The starting design was a 126-residue nanobody that sat side-on against its target, an RNA-binding S4 domain-containing protein, using its framework and CDR3. All structures and binding effects here were computed, not measured.

Target sequence: MEIIKIKDEFIKLGQVLKLAGWVGSGLDAKMVILDGLVKVNGEIVLQRGKKIYQGDIVEFDGKSLKVQN

Starting nanobody: QVQLVESGGGLVQPGGSLRLSCVASGFSLSLSGDFYMGWFRQAPGKEREGLSRIENKGGGSTSYSDSVKGRFTISRDNAKNTVYLQMNSLKPEDTAVYYCARIDRSRSYRDYKYYWGQGTQVTVSS

Structure prediction before any mutation:
Amino acid sequence: MEIIKIKDEFIKLGQVLKLAGWVGSGLDAKMVILDGLVKVNGEIVLQRGKKIYQGDIVEFDGKSLKVQN
Amino acid sequence: QVQLVESGGGLVQPGGSLRLSCVASGFSLSLSGDFYMGWFRQAPGKEREGLSRIENKGGGSTSYSDSVKGRFTISRDNAKNTVYLQMNSLKPEDTAVYYCARIDRSRSYRDYKYYWGQGTQVTVSS
């Protein structure tokens, strides 16, 4: 499981995917999120602006990460 | 040839229920492979969105979007080669064309292969 550290209270889901290198662009992030390929805490999320807080787990394409401070 | 045929759509009042069926042909739902089945919808003027998926493997792990969790349930009957979407507590915002899909995973998400049904209309209106 990969760890992504953030200094702010949250990070938006689309930015998580880009920072993790799981997608190449914001357009790619929008596409995979709207197709229901991304989960947050085990549930499909369709909003690339979804706020991801410390302790949240993001899954995509057989990969997972946890957001921490 | 992979074919998916949805049925069970229609007009329903807010708070009502519908059960959608997706009959698969050209493959078996119990077939081993790196794929899953899913339900998607597209409302007028909006982009298509994923709602739920069920893994093809033994345990059949399921997932739901926030907008439908607790209201919709995906399931399958391998003997009938059919995937279902039970939709409860329907709201006007659930009005859309609903599509069944088979999604074959690959190493890259850009190479995922989607097989789509024709869609079935669900209209939630008082």
């Amino acid at each position: 499981m990969e760890i992504i550290k953030i200094k702010d209270e949250f990070i938006k889901l689309g930015q998580v995917l880009k920072l993790a290198g799981w997608v190449g662009s914001g357009l790619d992030a929008k596409m995979v999120i709207l197709d229901g390929l991304v989960k947050v805490n085990g549930e499909i999320v369709l909003q690339r602006g979804k706020k991801i807080y410390q302790g949240d787990i993001v899954e995509f394409d057989g990969k997972s990460l946890k957001v921490q401070n | 040839q992979v074919q998916l045929v949805e049925s069970g759509g229609g007009l329903v009042q807010p708070g009502g229920s519908l059960r959608l069926s997706c009959v698969a042909s050209g493959f078996s739902l119990s077939l081993s492979g790196d794929f899953y089945m899913g339900w998607f919808r597209q409302a007028p003027g909006k982009e298509r969105e994923g709602l739920s998926r069920i893994e093809n493997k033994g345990g059949g792990s399921t997932s739901y979007s926030d907008s439908v969790k607790g209201r919709f349930t995906i399931s399958r009957d391998n003997a009938k080669n059919t995937v279902y979407l039970q939709m409860n507590s329907l709201k006007p915002e659930d009005t859309a064309v609903y599509y069944c899909a088979r999604i074959d995973r690959s190493r890259s998400y850009r190479d995922y292969k989607y097989y789509w049904g024709q869609g079935t209309q669900v209209t939630v209106s008082s």

Numbering runs sequentially along each chain. Framework Gly50 made a backbone hydrogen bond with target Leu34, as did Tyr64 and Asp66 with target Ile44. Binder Glu47, Arg48, Asp66 and Lys69 formed salt bridges with target Lys30, Asp35, Lys50 and Glu43, respectively.

In CDR3, Tyr109 lay against target Val23, Asp28, Met31, Val32 and Phe60 and hydrogen-bonded to Asp28, which also paired with binder Arg110. Binder Tyr112 rested on target Leu37 and hydrogen-bonded to target Asp61. Each mutant was compared with the parent sequence, the best design up to that point.

The first mutant, S108K+Y109H in CDR3, was predicted to bind far worse. Ser108 had only grazed target Asp61, whereas Tyr109 had covered a largely hydrophobic patch that may suit a smaller, more polar histidine poorly. The complex was too uncertain to assign new contacts.

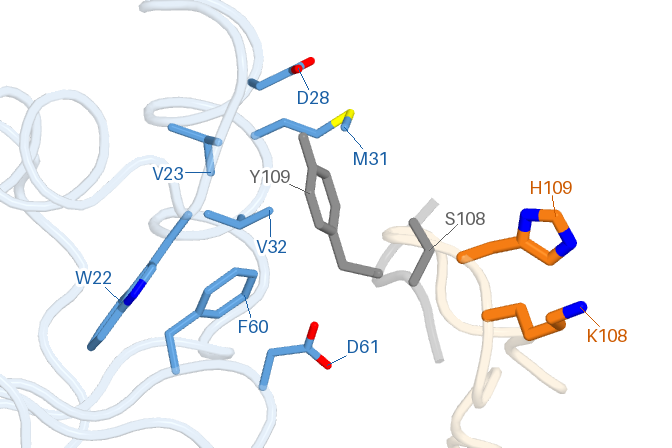
S108K+Y109H overlaid on the parent pose near target Val23, Asp28, Phe60 and Asp61, with old side chains gray, new ones orange and target residues blue. Only one of the repeated predictions is pictured each time, with dashes for its possible hydrogen bonds; the text goes by what most predictions agree on, which may be fewer bonds.

With R53Q+Y112R, predicted binding was greatly reduced. Glutamine removed a CDR2 positive charge near target Lys39, in principle a relief, while arginine displaced the ring on target Leu37. No reliable pose emerged, and the two effects could not be separated.

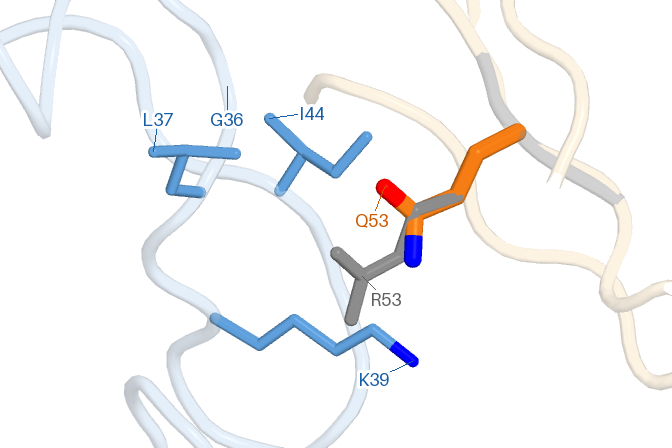
R53Q overlaid on the parent pose near target Gly36, Leu37, Lys39 and Ile44.

S108R alone was much less likely to bind, by the model. Arginine might have paired with target Asp61, which the serine brushed, but the mutant had no convincing placement. Perhaps this part of CDR3 cannot accommodate a long cationic side chain.

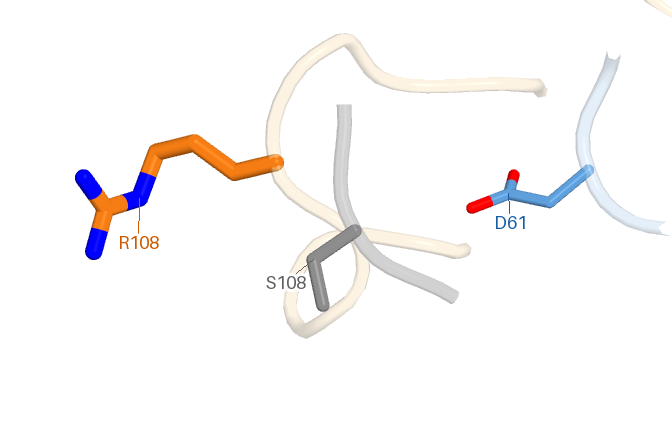
S108R on the parent pose beside target Asp61.

S61D+Y112S was predicted to bind much more weakly. Binder Ser61, in CDR2, had no lasting target contact, while serine at 112 gave up the ring against target Leu37. Without a trustworthy pose, the added acid's role remained unclear.

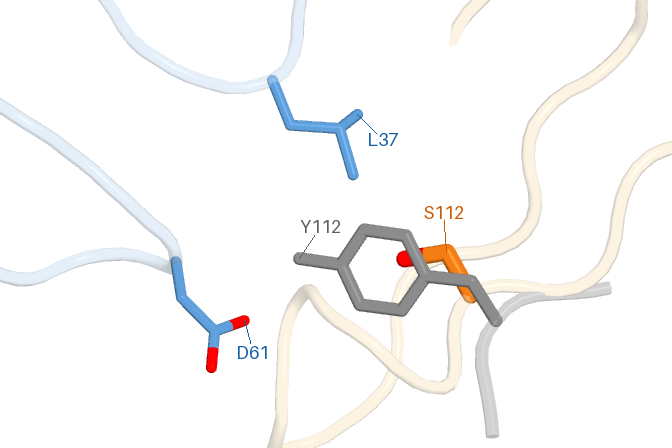
Y112S on the parent pose with target Leu37 and Asp61.

For R53Q+Y112K, predicted binding fell steeply. Lysine could in principle pair with target Asp61, the partner of binder Tyr112, but it offers target Leu37 no flat ring. The model found no dependable arrangement, and the glutamine's share of the loss was again unknown.

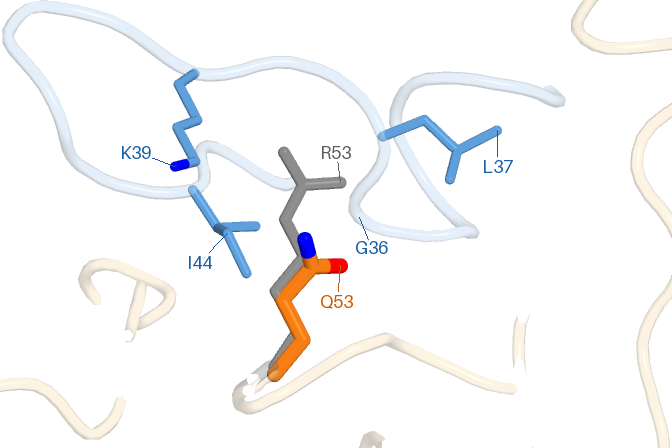
R53Q superimposed on the parent complex beside target Gly36, Leu37, Lys39 and Ile44.

Y112S by itself sharply reduced predicted binding, so that replacement was enough to do the damage. The geometry was uncertain, but serine, despite its hydroxyl, is probably too short to cover target Leu37 or reach target Asp61.

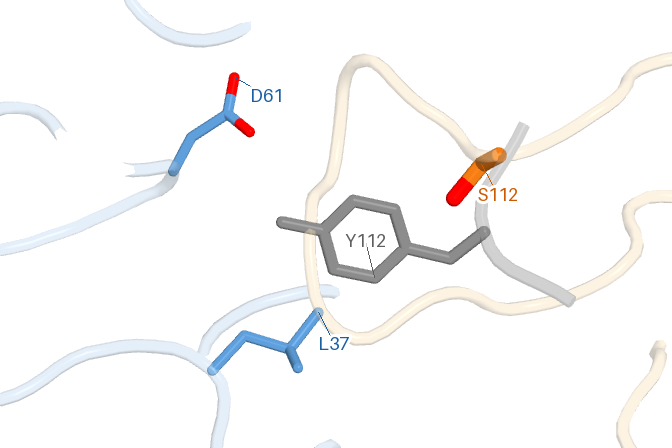
Y112S with target Leu37 and Asp61.

Y114W, further along CDR3, was predicted to bind worse. Tyr114 had made only glancing contact with target Asp35 and Leu37, and the tryptophan could not be placed with confidence. It kept an aromatic surface, so the cost may have come from its extra bulk or the missing hydroxyl.

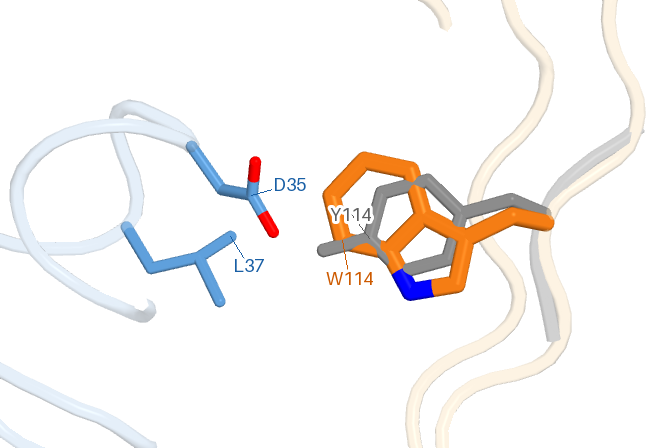
Y114W laid onto the parent pose near target Asp35 and Leu37.

The double mutant Y112F+Y114T was far less likely to bind, by the model, and its pose was unresolved. Phenylalanine retained a ring for target Leu37 but lacked the hydroxyl that had bonded to target Asp61, while threonine removed the ring near target Asp35. Either replacement, or both, could have been responsible.

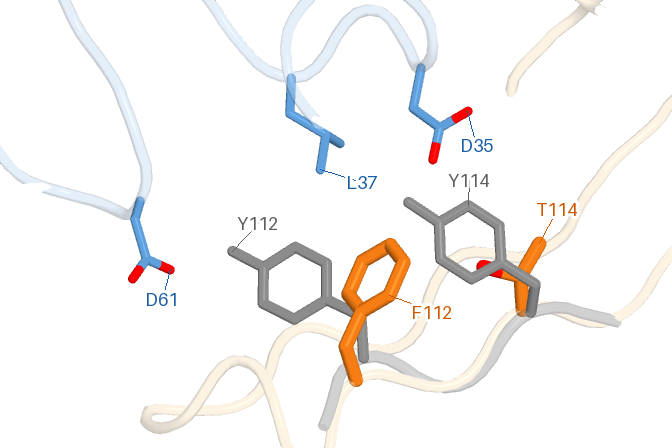
Y112F+Y114T on the parent pose with target Asp35, Leu37 and Asp61.

Y109L was predicted to bind far more weakly. Leucine is hydrophobic, but it has less surface than tyrosine to spread over target Val23, Val32 and Phe60, and its side chain cannot hydrogen-bond to target Asp28. Although no new contacts could be trusted, the result suggested that hydrophobicity alone was insufficient here.

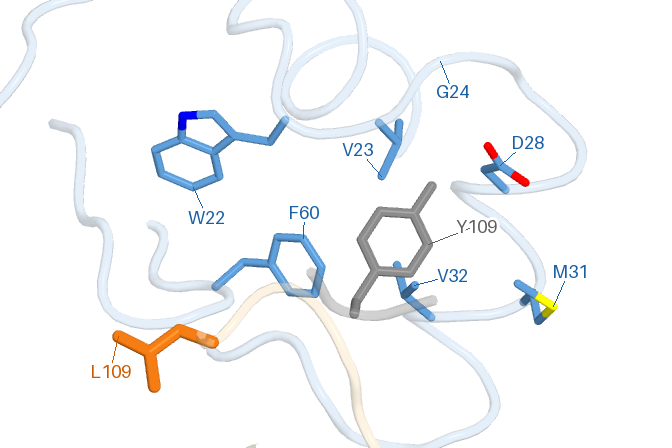
Y109L overlaid on the parent complex among target Val23, Asp28, Met31, Val32 and Phe60.

Combining Y109N+Y112H greatly reduced predicted binding. Both tyrosines had joined packing with a hydrogen bond to a target aspartate, and both gave way to smaller polar residues. The mutant had no settled orientation, plausibly because two hydrophobic contacts were weakened together.

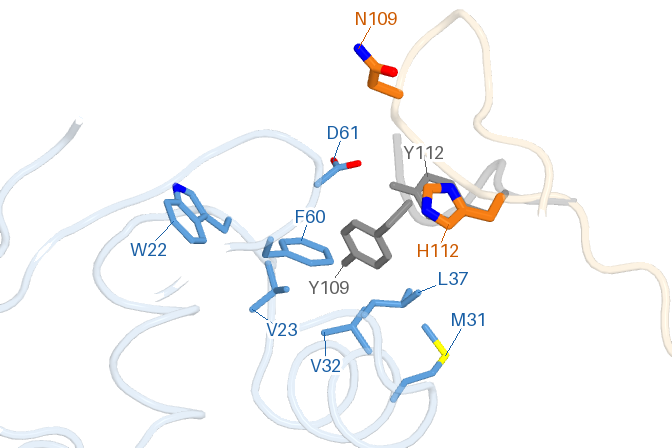
Y109N+Y112H on the parent pose near target Val23, Val32, Leu37, Phe60 and Asp61.

Y109W+Y114K was predicted to bind more weakly. Tryptophan preserved a large aromatic side chain for the patch around target Val23 and Phe60, whereas lysine put a flexible, charged chain where a ring had skimmed target Asp35 and Leu37. The pose was doubtful, and this mutant alone could not show which replacement was costly.

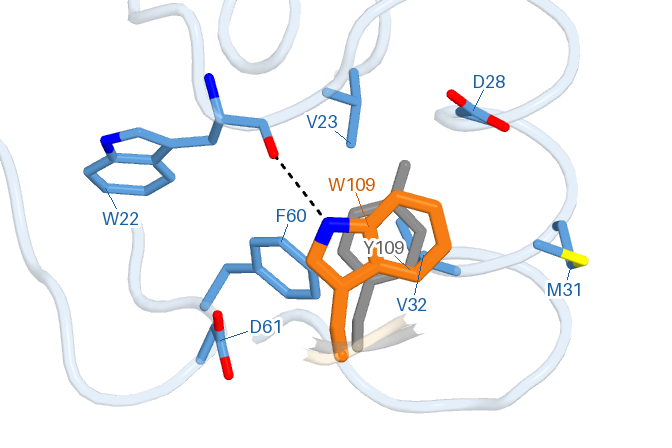
Y109W with target Trp22, Val23, Asp28, Val32 and Phe60.

With Y112N, predicted binding was reduced, though less severely than with serine. Asparagine can form hydrogen bonds, but it lacks the ring and reach with which tyrosine had engaged target Leu37 and Asp61. The uncertain structure did not explain the milder loss.

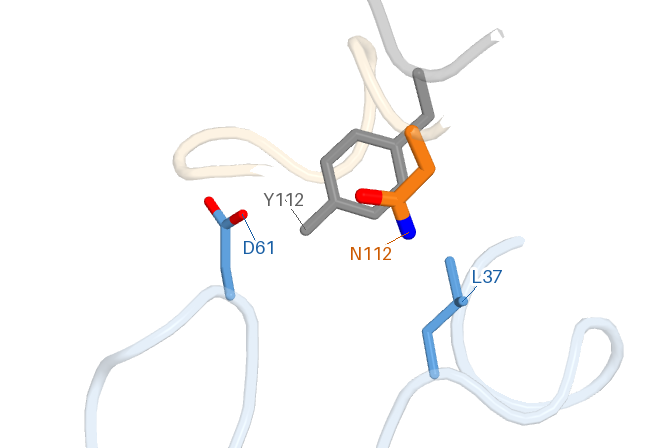
Y112N beside target Leu37 and Asp61.

Y114L was predicted to bind much worse and yielded no credible complex. The tyrosine's faint contacts with target Asp35 and Leu37 hardly accounted for so large an effect. Its ring may also have helped to hold CDR3 in shape, a job that branched leucine might do poorly.

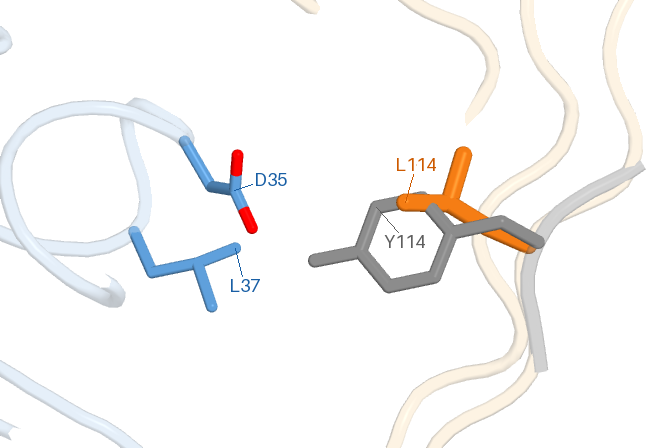
Y114L superimposed on the parent pose with target Asp35 and Leu37.

I103L, near the start of CDR3, left the nanobody much less likely to bind, by the model. Ile103 had no persistent target contact and the mutant could not be positioned reliably, so the interface offered no explanation. Moving the side chain's branch point may have disturbed packing within the binder.

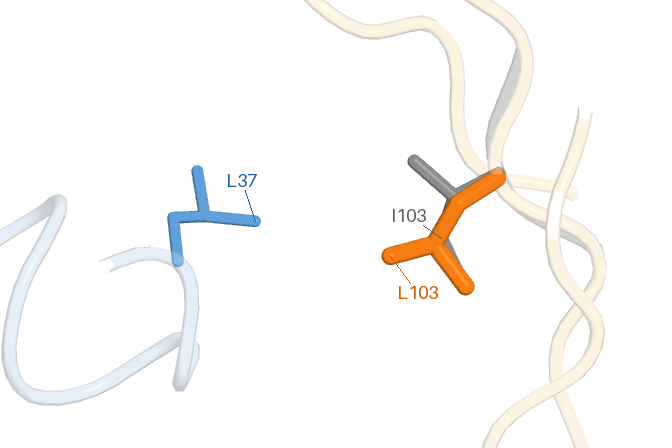
I103L on the parent pose with target Leu37.

For Y36R+Y114D, predicted binding was far weaker. Tyr36 in CDR1 and Tyr114 had both lightly touched target Leu37, a poor partner for charged side chains, and the new aspartate might also have been repelled by target Asp35. There was no firm pose against which to check either idea.

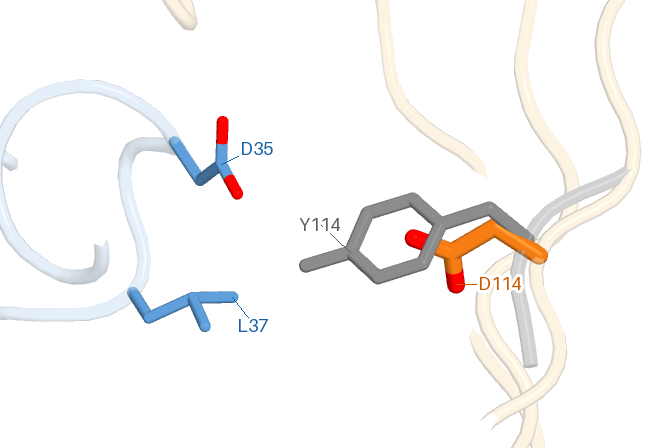
Y114D laid onto the parent complex near target Asp35 and Leu37.

Y114G markedly reduced predicted binding. Glycine removed the side chain beside target Asp35 and Leu37 and gave the backbone more freedom. The complex was poorly defined, but the loss fitted a supporting role for the ring at 114.

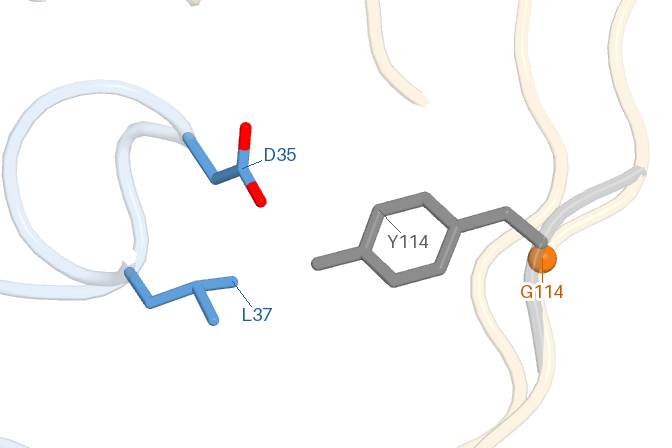
Y114G on the parent pose beside target Asp35 and Leu37.

The Y109R mutant was predicted to bind far worse. Arginine is long and could conceivably have paired with target Asp28, but no dependable structure supported that. Most of what the tyrosine had covered was nonpolar, and burying a charge there would probably be costly.

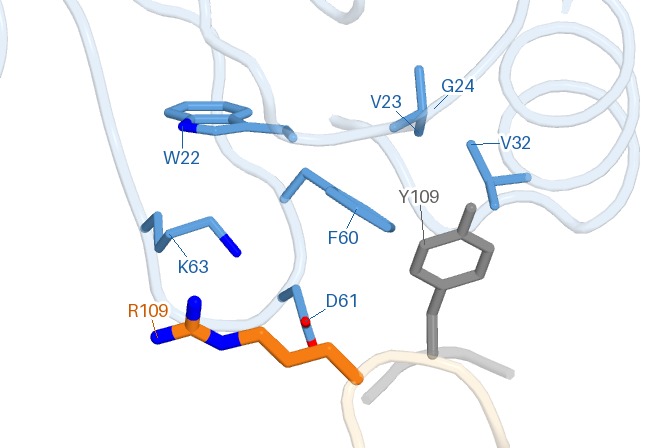
Y109R overlaid on the parent pose near target Trp22, Val23, Val32, Phe60 and Asp61.

L31S, in CDR1, was predicted to bind far better and became the parent sequence. Neither leucine nor serine made sustained contact with the target, so direct interactions did not explain the gain. A small polar residue may have favored a loop conformation more compatible with the complex.

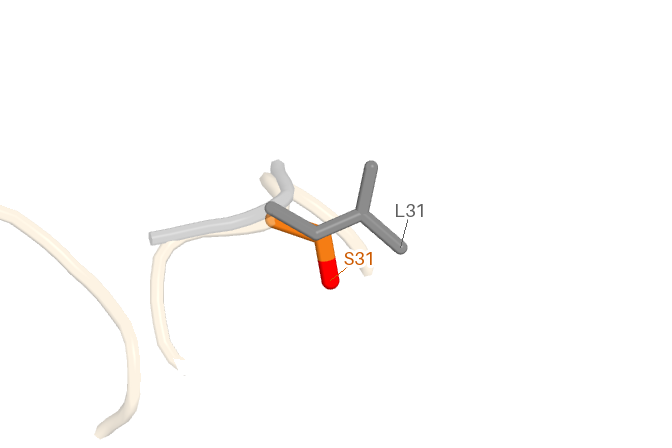
L31S in the binder, with no target residue near enough to be drawn.

Y36F+Y109W, added on top of L31S, greatly improved predicted binding, and both replacements were kept. Binder Phe36 settled against target Leu37, which the tyrosine had only grazed, a sensible pairing of nonpolar side chains. Binder Trp109 still covered target Val23, Asp28, Val32 and Phe60, but it gave up the Met31 contact and hydrogen-bonded to the backbone of target Trp22 instead of Asp28. Elsewhere, binder Arg53 lost a hydrogen bond to the backbone of target Gly36.

Neither replacement was tested alone, so the gain belonged to the pair. The contrast with Y109W+Y114K suggested that the outcome with tryptophan depended on the accompanying residues at 31, 36 or 114.

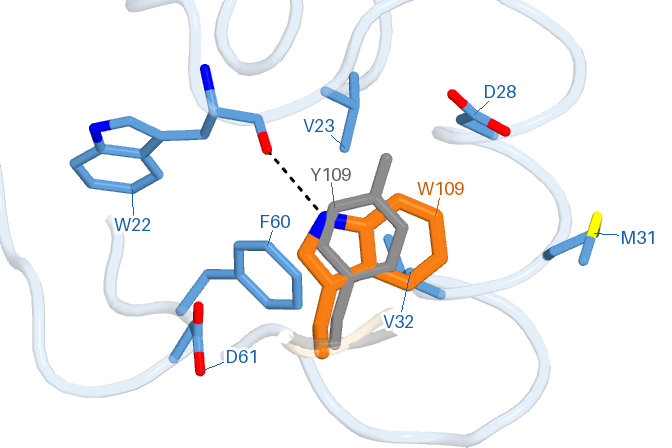
Y109W among target Trp22, Val23, Asp28, Met31, Val32 and Phe60.

The best design overall carried L31S+Y36F+Y109W. It was predicted to bind much more tightly than the starting nanobody, with a confidently modelled interface.

Final nanobody: QVQLVESGGGLVQPGGSLRLSCVASGFSLSSSGDFFMGWFRQAPGKEREGLSRIENKGGGSTSYSDSVKGRFTISRDNAKNTVYLQMNSLKPEDTAVYYCARIDRSRSWRDYKYYWGQGTQVTVSS

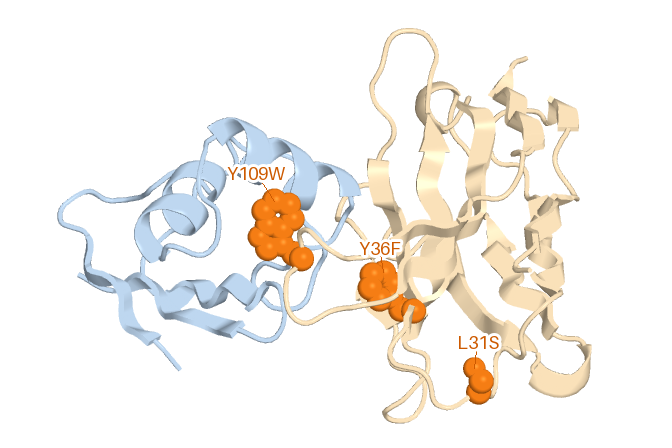
The final complex, with the target pale blue, the binder pale orange and the side chains changed by L31S+Y36F+Y109W as orange spheres.

Against this target, the predictions favored aromatic side chains on two hydrophobic sites. For the patch of target Val23, Val32 and Phe60, binder position 109 did best with a large ring able to donate a hydrogen bond, tryptophan in the best design. Target Leu37 was covered by binder Phe36 and Tyr112, the latter also bonding to target Asp61. Binder Tyr114 ended up packed against and hydrogen-bonded to target Asp35, and away from the interface serine was preferred to leucine at binder position 31.

Around these rings, the best design retained the backbone hydrogen bonds from binder Gly50 and Tyr64 to target Leu34 and Ile44. It also kept the salt bridges from binder Glu47, Lys69 and Arg110 to target Lys30, Glu43 and Asp28, although none of these positions was varied. The predictions argued against a long cationic residue at binder position 108, leucine at 103, smaller or charged side chains at 109, and every replacement tried for the tyrosines at 112 and 114.